Biochemist: The target is a YbjN domain-containing protein from Leifsonia: MLGRKEYTYDELEHARSEVVGQLAAYEVLAGTLDDPAGLAALEVFSPGFFTTMLLALDRPFVHRLHLVTGTDGNALNEVEMLVDSIINHGGVLQPSTELTLDPETSVTRIAFGEEIHLTVDQFERLAAAFFVEIEKKFIIEAAEFD

The starting antibody Fv, numbered sequentially along each chain, is: VH: QVQLQESGPGLVKPSETLSLTCTVSGGSISNRADIWGWIRQPPGKGLEWIGSIIGVRFTTYNPSLKSRVTISVDTSKNQFSLKMNSMTAADTAVYYCARGRFELNPDSGRLDSGSFDYWGQGTLVTVSS VL: QSALTQPPSVSGAPGQRVAISCTGSSANIGAGNDVHWYQQLPRTAPKLLIYGRDKRPSGVPDRFSGSQSGTSASLVITGLQPEDEADYFCQSRKDSRLAVVFGTGTKVTVL

Co-folded model of the target and the binder:
């Protein structure tokens, strides 16, 4: 399968807008709840929602060329490992022989062997870092001098 | 470069309904991350948030005004509107429409909400018999 | 719904430093919600001056800076200029980040 070595700024902004739109919708839902049953329902809902959001974060860039992403434990690597663990390892974070990830310095701080339950804070930080890495490594066309 | 323009009557009689429209140009009103707000300022006084529409569909209101305010959107005209019932002299103010936006902030790692980065020029609404 | 508290006025001579406080509560600034600042020149609409507690939009001079800690925020103007004479408003969100709250406003006078 051919990997992509670049993405357009429009592709990045569309993906960012979709993620931000869903986070805004989550914020609206959470902000309207003030009863114990509603808040408890939100707690039950949230882990599955952010697992789905992580898969959605990754999907537009799933063909990113590994040579460009690197293997040094950056946010692209962290998303890749989390997604792989969700799909192939029962939602438990597994180490990789190919990617370096240090739970002491990772964005989410999720330990190996830990069940993956993303909080809104963990997902927001991871998505922000993910888009920074995509922009830095895969967006070439928006260069303006001065 | 988004531009906003208020339109509507400058004079409203007591007990009647104010109806204002904000026309948006240079950008789409349909973005789920956008916040479209109404803010008013009585002469010589501060800013009071009236309410907002978030992501085209969700409205939120200042609790002190909620019972008499409705905000709506018409995506086909790229407009959003304010209706405020039971107007009194205390409602005399300059009325502004404004745009805010949710953003994912890479420095804080948080979803930031709701600075108003674009404002209309404002329209004075006087409530007088 | 309570406003964020600002001093009604501050003044300074050209070139001086002025600071405008914005005091909230645990329900707004103290909940970690960012503070934004607006400059309003006479008979004009407010203009965004500082967003996200400390960020300047393009075109805003670096003599304007913001900071935020605890339940309070501050706007600092260094090198005060005659054109800085205006009203300044802080703004934040409360509780769920759905409601908007503005400060009471501060008139800056350049002596």
């Amino acid at each position: 399968m051919l990997g992509r070595k670049e993405y357009t700024y429009d592709e990045l902004e569309h993906a960012r807008s979709e993620v931000v739109g869903q986070l805004a919708a989550y914020e609206v839902l959470a902000g309207t709840l003030d009863d114990p049953a509603g808040l408890a329902a939100l707690e039950v809902f949230s882990p599955g929602f952010f697992t789905t959001m992580l898969l959605a974060l990754d999907r537009p860039f799933v063909h990113r060329l590994h040579l460009v992403t690197g293997t040094d434990g950056n946010a692209l690597n962290e998303v890749e490992m989390l997604v792989d663990s969700i799909i192939n390892h029962g939602g438990v974070l597994q180490p990789s022989t190919e990617l370096t990830l240090d739970p002491e310095t990772s964005v989410t701080r999720i330990a190996f062997g830990e069940e993956i339950h993303l909080t809104v804070d963990q997902f927001e930080r991871l998505a922000a870092a993910f888009f920074v890495e995509i922009e830095k490594k895969f967006i070439i066309e928006a260069a303006e001098f001065d | 470069q988004v531009q906003l323009q208020e339109s509507g009557p400058g004079l409203v009689k007591p007990s009647e309904t104010l109806s204002l429209t904000c026309t948006v140009s240079g950008g789409s009103i349909s973005n789920r991350a956008d916040i479209w707000g109404w803010i008013r300022q009585p002469p010589g006084k501060g800013l009071e948030w009236i309410g907002s529409i978030i992501g085209v569909r969700f409205t939120t209101y200042n609790p002190s005004l909620k019972s008499r305010v409705t905000i709506s959107v018409d995506t086909s005209k790229n407009q959003f509107s304010l209706k405020m019932n039971s107007m009194t002299a205390a409602d005399t103010a300059v009325y502004y429409c404004a745009r805010g936006r949710f953003e994912l902030n890479p420095d804080s790692g948080r979803l930031d909400s709701g600075s108003f980065d674009y404002w209309g020029q404002g329209t004075l609404v006087t409530v007088s018999s | 719904q309570s406003a964020l508290t600002q001093p009604p006025s501050v003044s300074g001579a050209p070139g001086q430093r002025v600071a405008i406080s914005c005091t909230g509560s645990s329900a707004n600034i103290g909940a970690g919600n960012d503070v934004h600042w607006y400059q309003q020149l006479p008979r004009t609409a407010p203009k965004l001056l500082i967003y996200g507690r400390d960020k300047r939009p393009s075109g805003v001079p670096d003599r304007f800076s913001g900071s935020q800690s605890g339940t309070s925020a501050s706007l600092v103007i260094t090198g005060l200029q005659p054109e800085d004479e205006a009203d300044y408003f802080c703004q934040s969100r409360k509780d769920s980040r759905l409601a908007v709250v503005f400060g009471t406003g501060t008139k800056v006078t350049v002596l």

Structural biologist: Every structure and effect on binding here is computed, not measured.

Biochemist: The first step makes heavy-chain R32K and light-chain R97T. These arginines form salt bridges with target E18 and E27 respectively, and the first also rests against G21. Is the variant predicted to bind worse than the start?

Structural biologist: Yes, so the start remains our reference. Neither new residue keeps a steady contact, and the antibody shifts. Losing both sets of contacts together may loosen it.

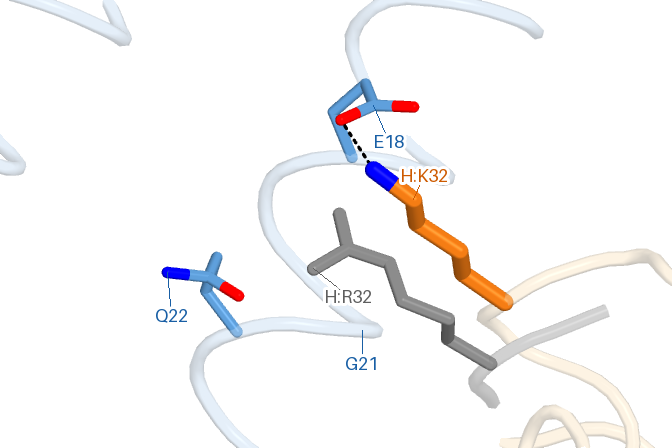
Heavy-chain R32K near target E18, G21 and Q22, with the old side chain gray, the new orange and target residues blue. Throughout, dashed lines are the polar contacts of just the one model drawn; the text follows the consensus of the predictions, so the two can differ.

Biochemist: Heavy-chain I54 touches target V28, and heavy-chain L104 lies against E124, A127, A128 and F131. Any predicted penalty from I54L with L104S?

Structural biologist: Yes, a large one. The pose shifts, and both new residues only graze the target. Small, polar serine probably cannot cover the mostly nonpolar patch that leucine did.

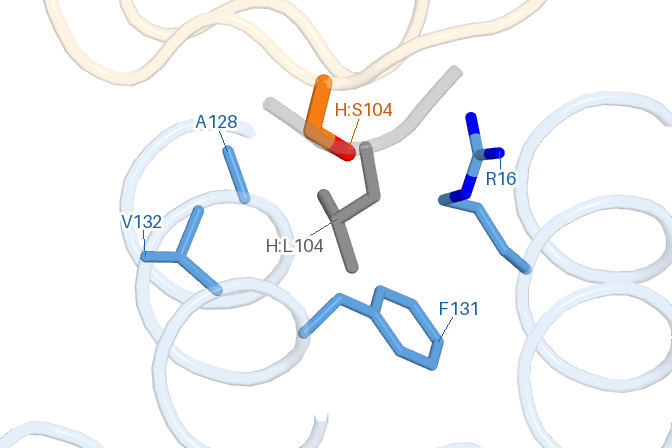
Heavy-chain L104S, poses overlaid, with target R16, A128, F131 and V132.

Biochemist: Heavy-chain F58 sits against target V28 and T32, while heavy-chain P106 brushes A128 and V132. Would F58K with P106I strengthen the modelled grip?

Structural biologist: No, it weakens it. Lysine keeps both contacts and isoleucine settles against target V132, so the contacts don't explain the loss.

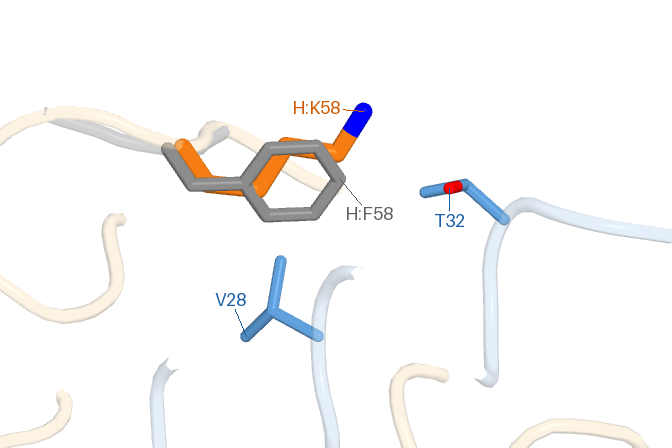
Heavy-chain F58K with target V28 and T32.

Biochemist: Next come heavy-chain N31H and P106L. The asparagine grazes target S17, the proline A128 and V132. Is the prediction beneficial, detrimental or neutral?

Structural biologist: Beneficial, and both replacements enter the reference. Histidine makes no steady contact, but leucine nestles against target A128 and V132, plausibly burying more nonpolar surface. Light-chain R97 also switches its salt bridge from target E27 to D34, so the cause isn't isolated.

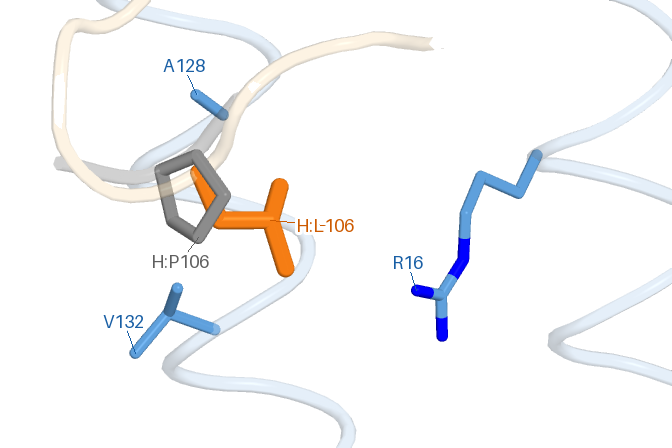
Heavy-chain P106L with target R16, A128 and V132.

Biochemist: Besides that bridge, light-chain R97 now has a backbone hydrogen bond to target G31; light-chain V100 has no steady contact. Is R97S with V100A predicted to bind worse?

Structural biologist: Yes, far worse. The antibody sits differently, with serine skimming target E13 and S17 and alanine unengaged. The arginine may help fix the orientation.

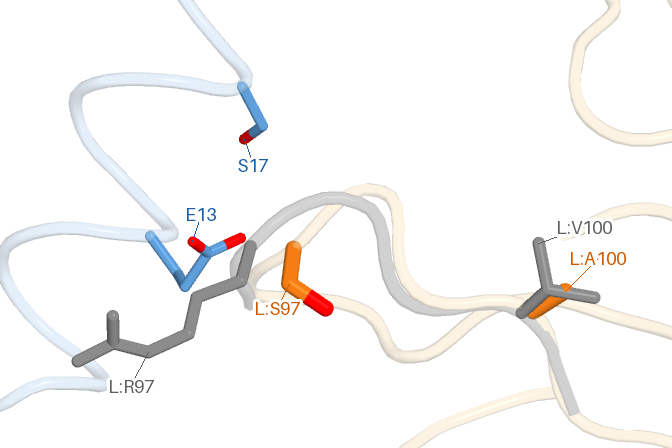
Light-chain R97S and V100A, poses overlaid, with target E13 and S17.

Biochemist: Take heavy-chain D34Y and I35L with light-chain K94Y and D95K. Only light-chain D95 even brushes the target, at G31. Any computed penalty?

Structural biologist: Yes, a large one. No new residue engages, light-chain R97 loses its bridge, and heavy-chain L111 leaves target E27. I suspect an indirect effect on loop shape.

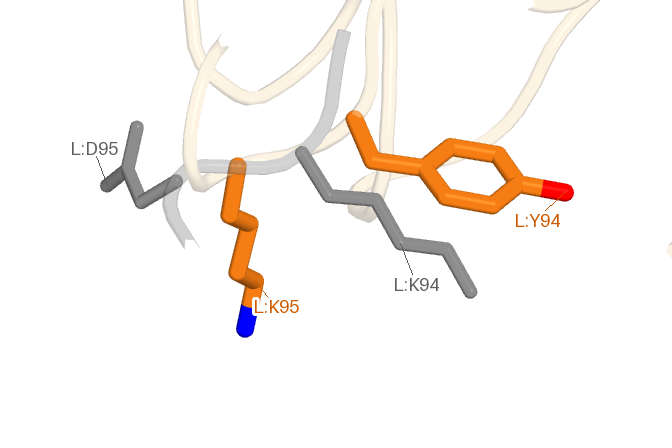
Light-chain D95K and K94Y, with no target residue close enough to draw.

Biochemist: Heavy-chain S108 grazes target R125; heavy-chain L111 touches L23 and E27, its backbone hydrogen-bonding to E124. Light-chain R93 bridges to target E27, and light-chain L98 meets E27 and V28. Would S108L, L111I, R93K and L98Y together strengthen predicted binding?

Structural biologist: No, they weaken it greatly. In a shifted pose, leucine and lysine lack steady contacts, isoleucine meets target A25 and V28, and tyrosine reaches S17, V20 and G21. Heavy-chain G109 loses its backbone hydrogen bond to target R125, suggesting that CDR-H3 is unseated.

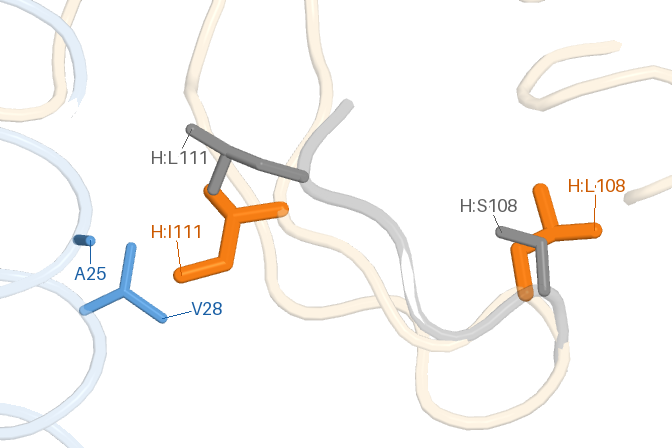
Heavy-chain L111I and S108L, poses overlaid, with target A25 and V28.

Biochemist: Heavy-chain R57G removes an arginine with no steady contact, and light-chain R93Y removes the one paired with target E27. Which label does the prediction earn?

Structural biologist: Neutral, so the reference stays. Neither new residue engages, but light-chain R97 moves from target D34 to E27, perhaps compensating.

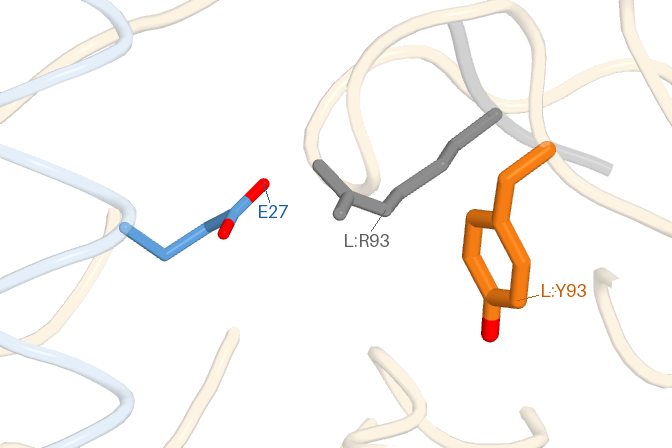
Light-chain R93Y with target E27.

Biochemist: Light-chain R93T and R97N replace the arginines paired with target E27 and D34. Is binding expected to be worse?

Structural biologist: Yes, far worse. Neither new residue holds the target, and the pose changes. Probably neither position can now cover for the other's lost charge.

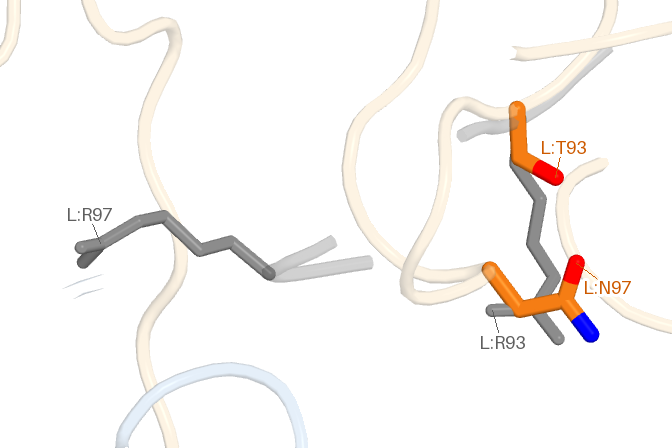
Light-chain R97N and R93T, poses overlaid, with no target residue close enough to draw.

Biochemist: Heavy-chain R32 bridges to target E18 and touches G21 and Q22; heavy-chain F102 rests on A24. Any modelled penalty from R32G with F102L?

Structural biologist: Yes, a large one. The pose shifts, glycine merely skims target S17, and leucine moves to V20. Shrinking both side chains may let the antibody slide along the helix.

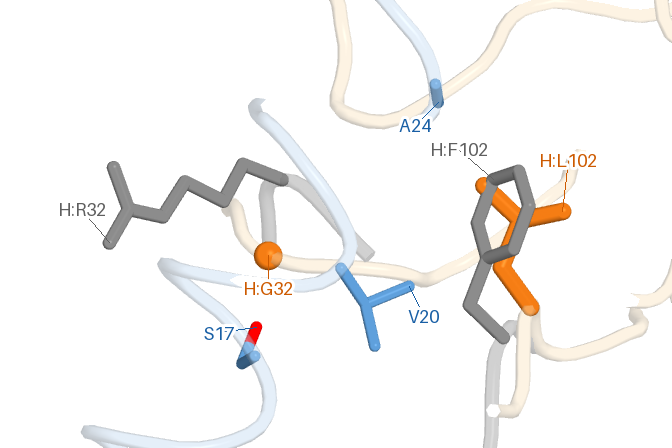
Heavy-chain R32G and F102L, poses overlaid, with target S17, V20 and A24.

Biochemist: This step combines heavy-chain R32H, I54V and R110K with light-chain L98Y. In order, the old residues bridge to target E18, graze V28, brush D121 and E124, and lie against E27 and V28. Would the computed grip strengthen?

Structural biologist: No, it weakens. Histidine keeps only target G21, valine and tyrosine meet V28, and lysine grazes E124. Heavy-chain F58 also leaves target T32, so several small losses may add up.

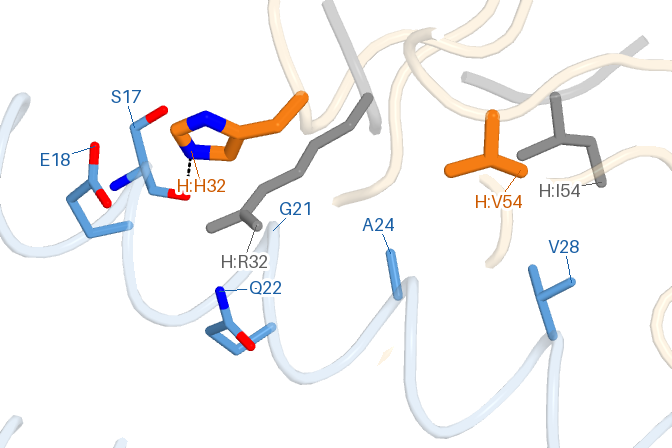
Heavy-chain R32H and I54V with target S17, E18, G21, Q22, A24 and V28.

Biochemist: Consider heavy-chain F102I, N105E and R110K with light-chain R97W. The originals respectively rest on target A24, graze A128, brush D121 and E124, and hold G31 and D34. How would you label the prediction?

Structural biologist: Strongly detrimental. In a different pose, isoleucine keeps target A24, tryptophan lands on S17 and G21, and the others disengage. Losing the light-chain arginine may again contribute.

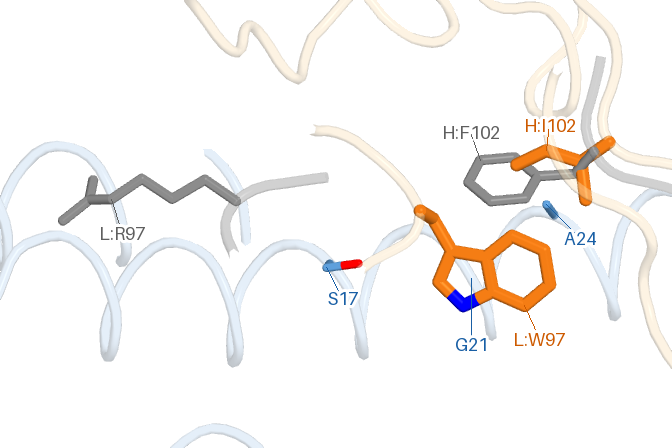
Light-chain R97W and heavy-chain F102I, poses overlaid, with target S17, G21 and A24.

Biochemist: Heavy-chain R32K, F58H, L104W and L111G replace residues contacting the target around E18, V28, F131 and L23 respectively. Is predicted binding worse?

Structural biologist: Yes, far worse. No reliable pose emerges, so contacts can't tell us why.

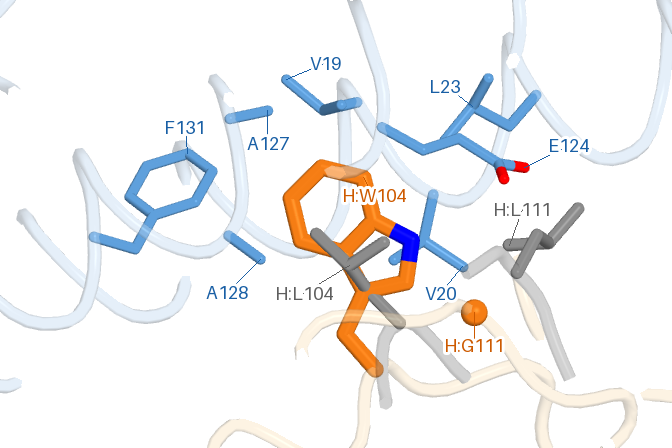
Heavy-chain L104W and L111G with target V19, V20, L23, E124, A127, A128 and F131.

Biochemist: Now take heavy-chain R32L, I54H, F58S and D107E. The arginine holds target E18, G21 and Q22, isoleucine grazes V28, phenylalanine covers V28 and T32, and aspartate has no steady partner. Any predicted penalty?

Structural biologist: None; it's a bonus, and this becomes the reference. Leucine keeps target G21, histidine presses against V28, serine skims V28 and T32, and glutamate stays free. Heavy-chain H31 gains a hydrogen bond to target S17, and heavy-chain V56 meets A25 and V28. A closer fit along the helix may outweigh the lost bridges to target E18 and D34, though no single replacement can take the credit.

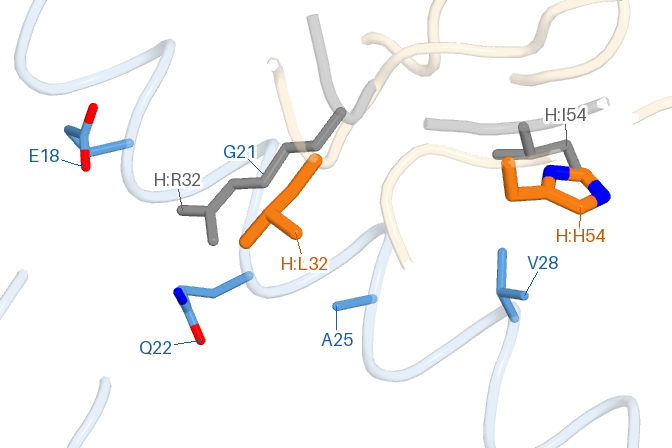
Heavy-chain R32L and I54H with target E18, G21, Q22, A25 and V28.

Biochemist: Which design is best overall?

Structural biologist: The one carrying heavy-chain N31H, R32L, I54H, F58S, P106L and D107E, predicted to bind far better than the start, with a confidently modelled interface: VH: QVQLQESGPGLVKPSETLSLTCTVSGGSISHLADIWGWIRQPPGKGLEWIGSIHGVRSTTYNPSLKSRVTISVDTSKNQFSLKMNSMTAADTAVYYCARGRFELNLESGRLDSGSFDYWGQGTLVTVSS VL: QSALTQPPSVSGAPGQRVAISCTGSSANIGAGNDVHWYQQLPRTAPKLLIYGRDKRPSGVPDRFSGSQSGTSASLVITGLQPEDEADYFCQSRKDSRLAVVFGTGTKVTVL

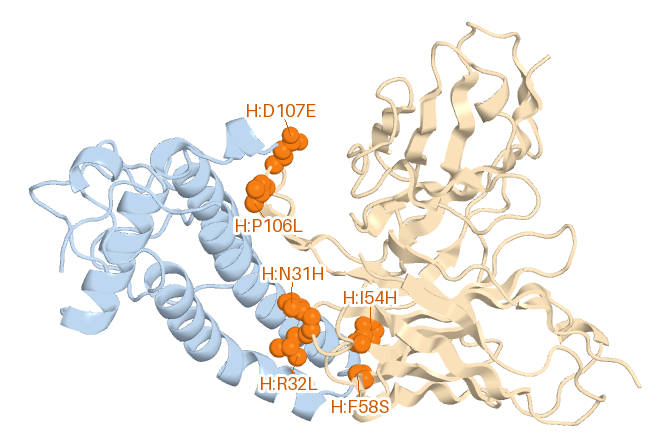
The final complex, target pale blue and antibody pale orange, with side chains that differ from the start as orange spheres.

Biochemist: What does this target want from a binder?

Structural biologist: The predictions favor close, largely nonpolar contact with its helices. Heavy-chain L32, H54, V56 and F102, with light-chain L98, cover the target face from G21 to V28. Leucines at heavy-chain 104 and 106 cover target A127, A128, F131 and V132, and another at 111 meets L23 and E27. Hydrogen bonds come from heavy-chain H31 and the backbones of heavy-chain G109 and L111.

They also favor keeping light-chain R97, since every variant replacing it fares worse, although the best design does without salt bridges. They argue against making heavy-chain 104 small and polar, replacing heavy-chain F102 or L111, or assuming that loop residues without contacts are free to change. Because replacements always come in groups, each of these preferences is an inference.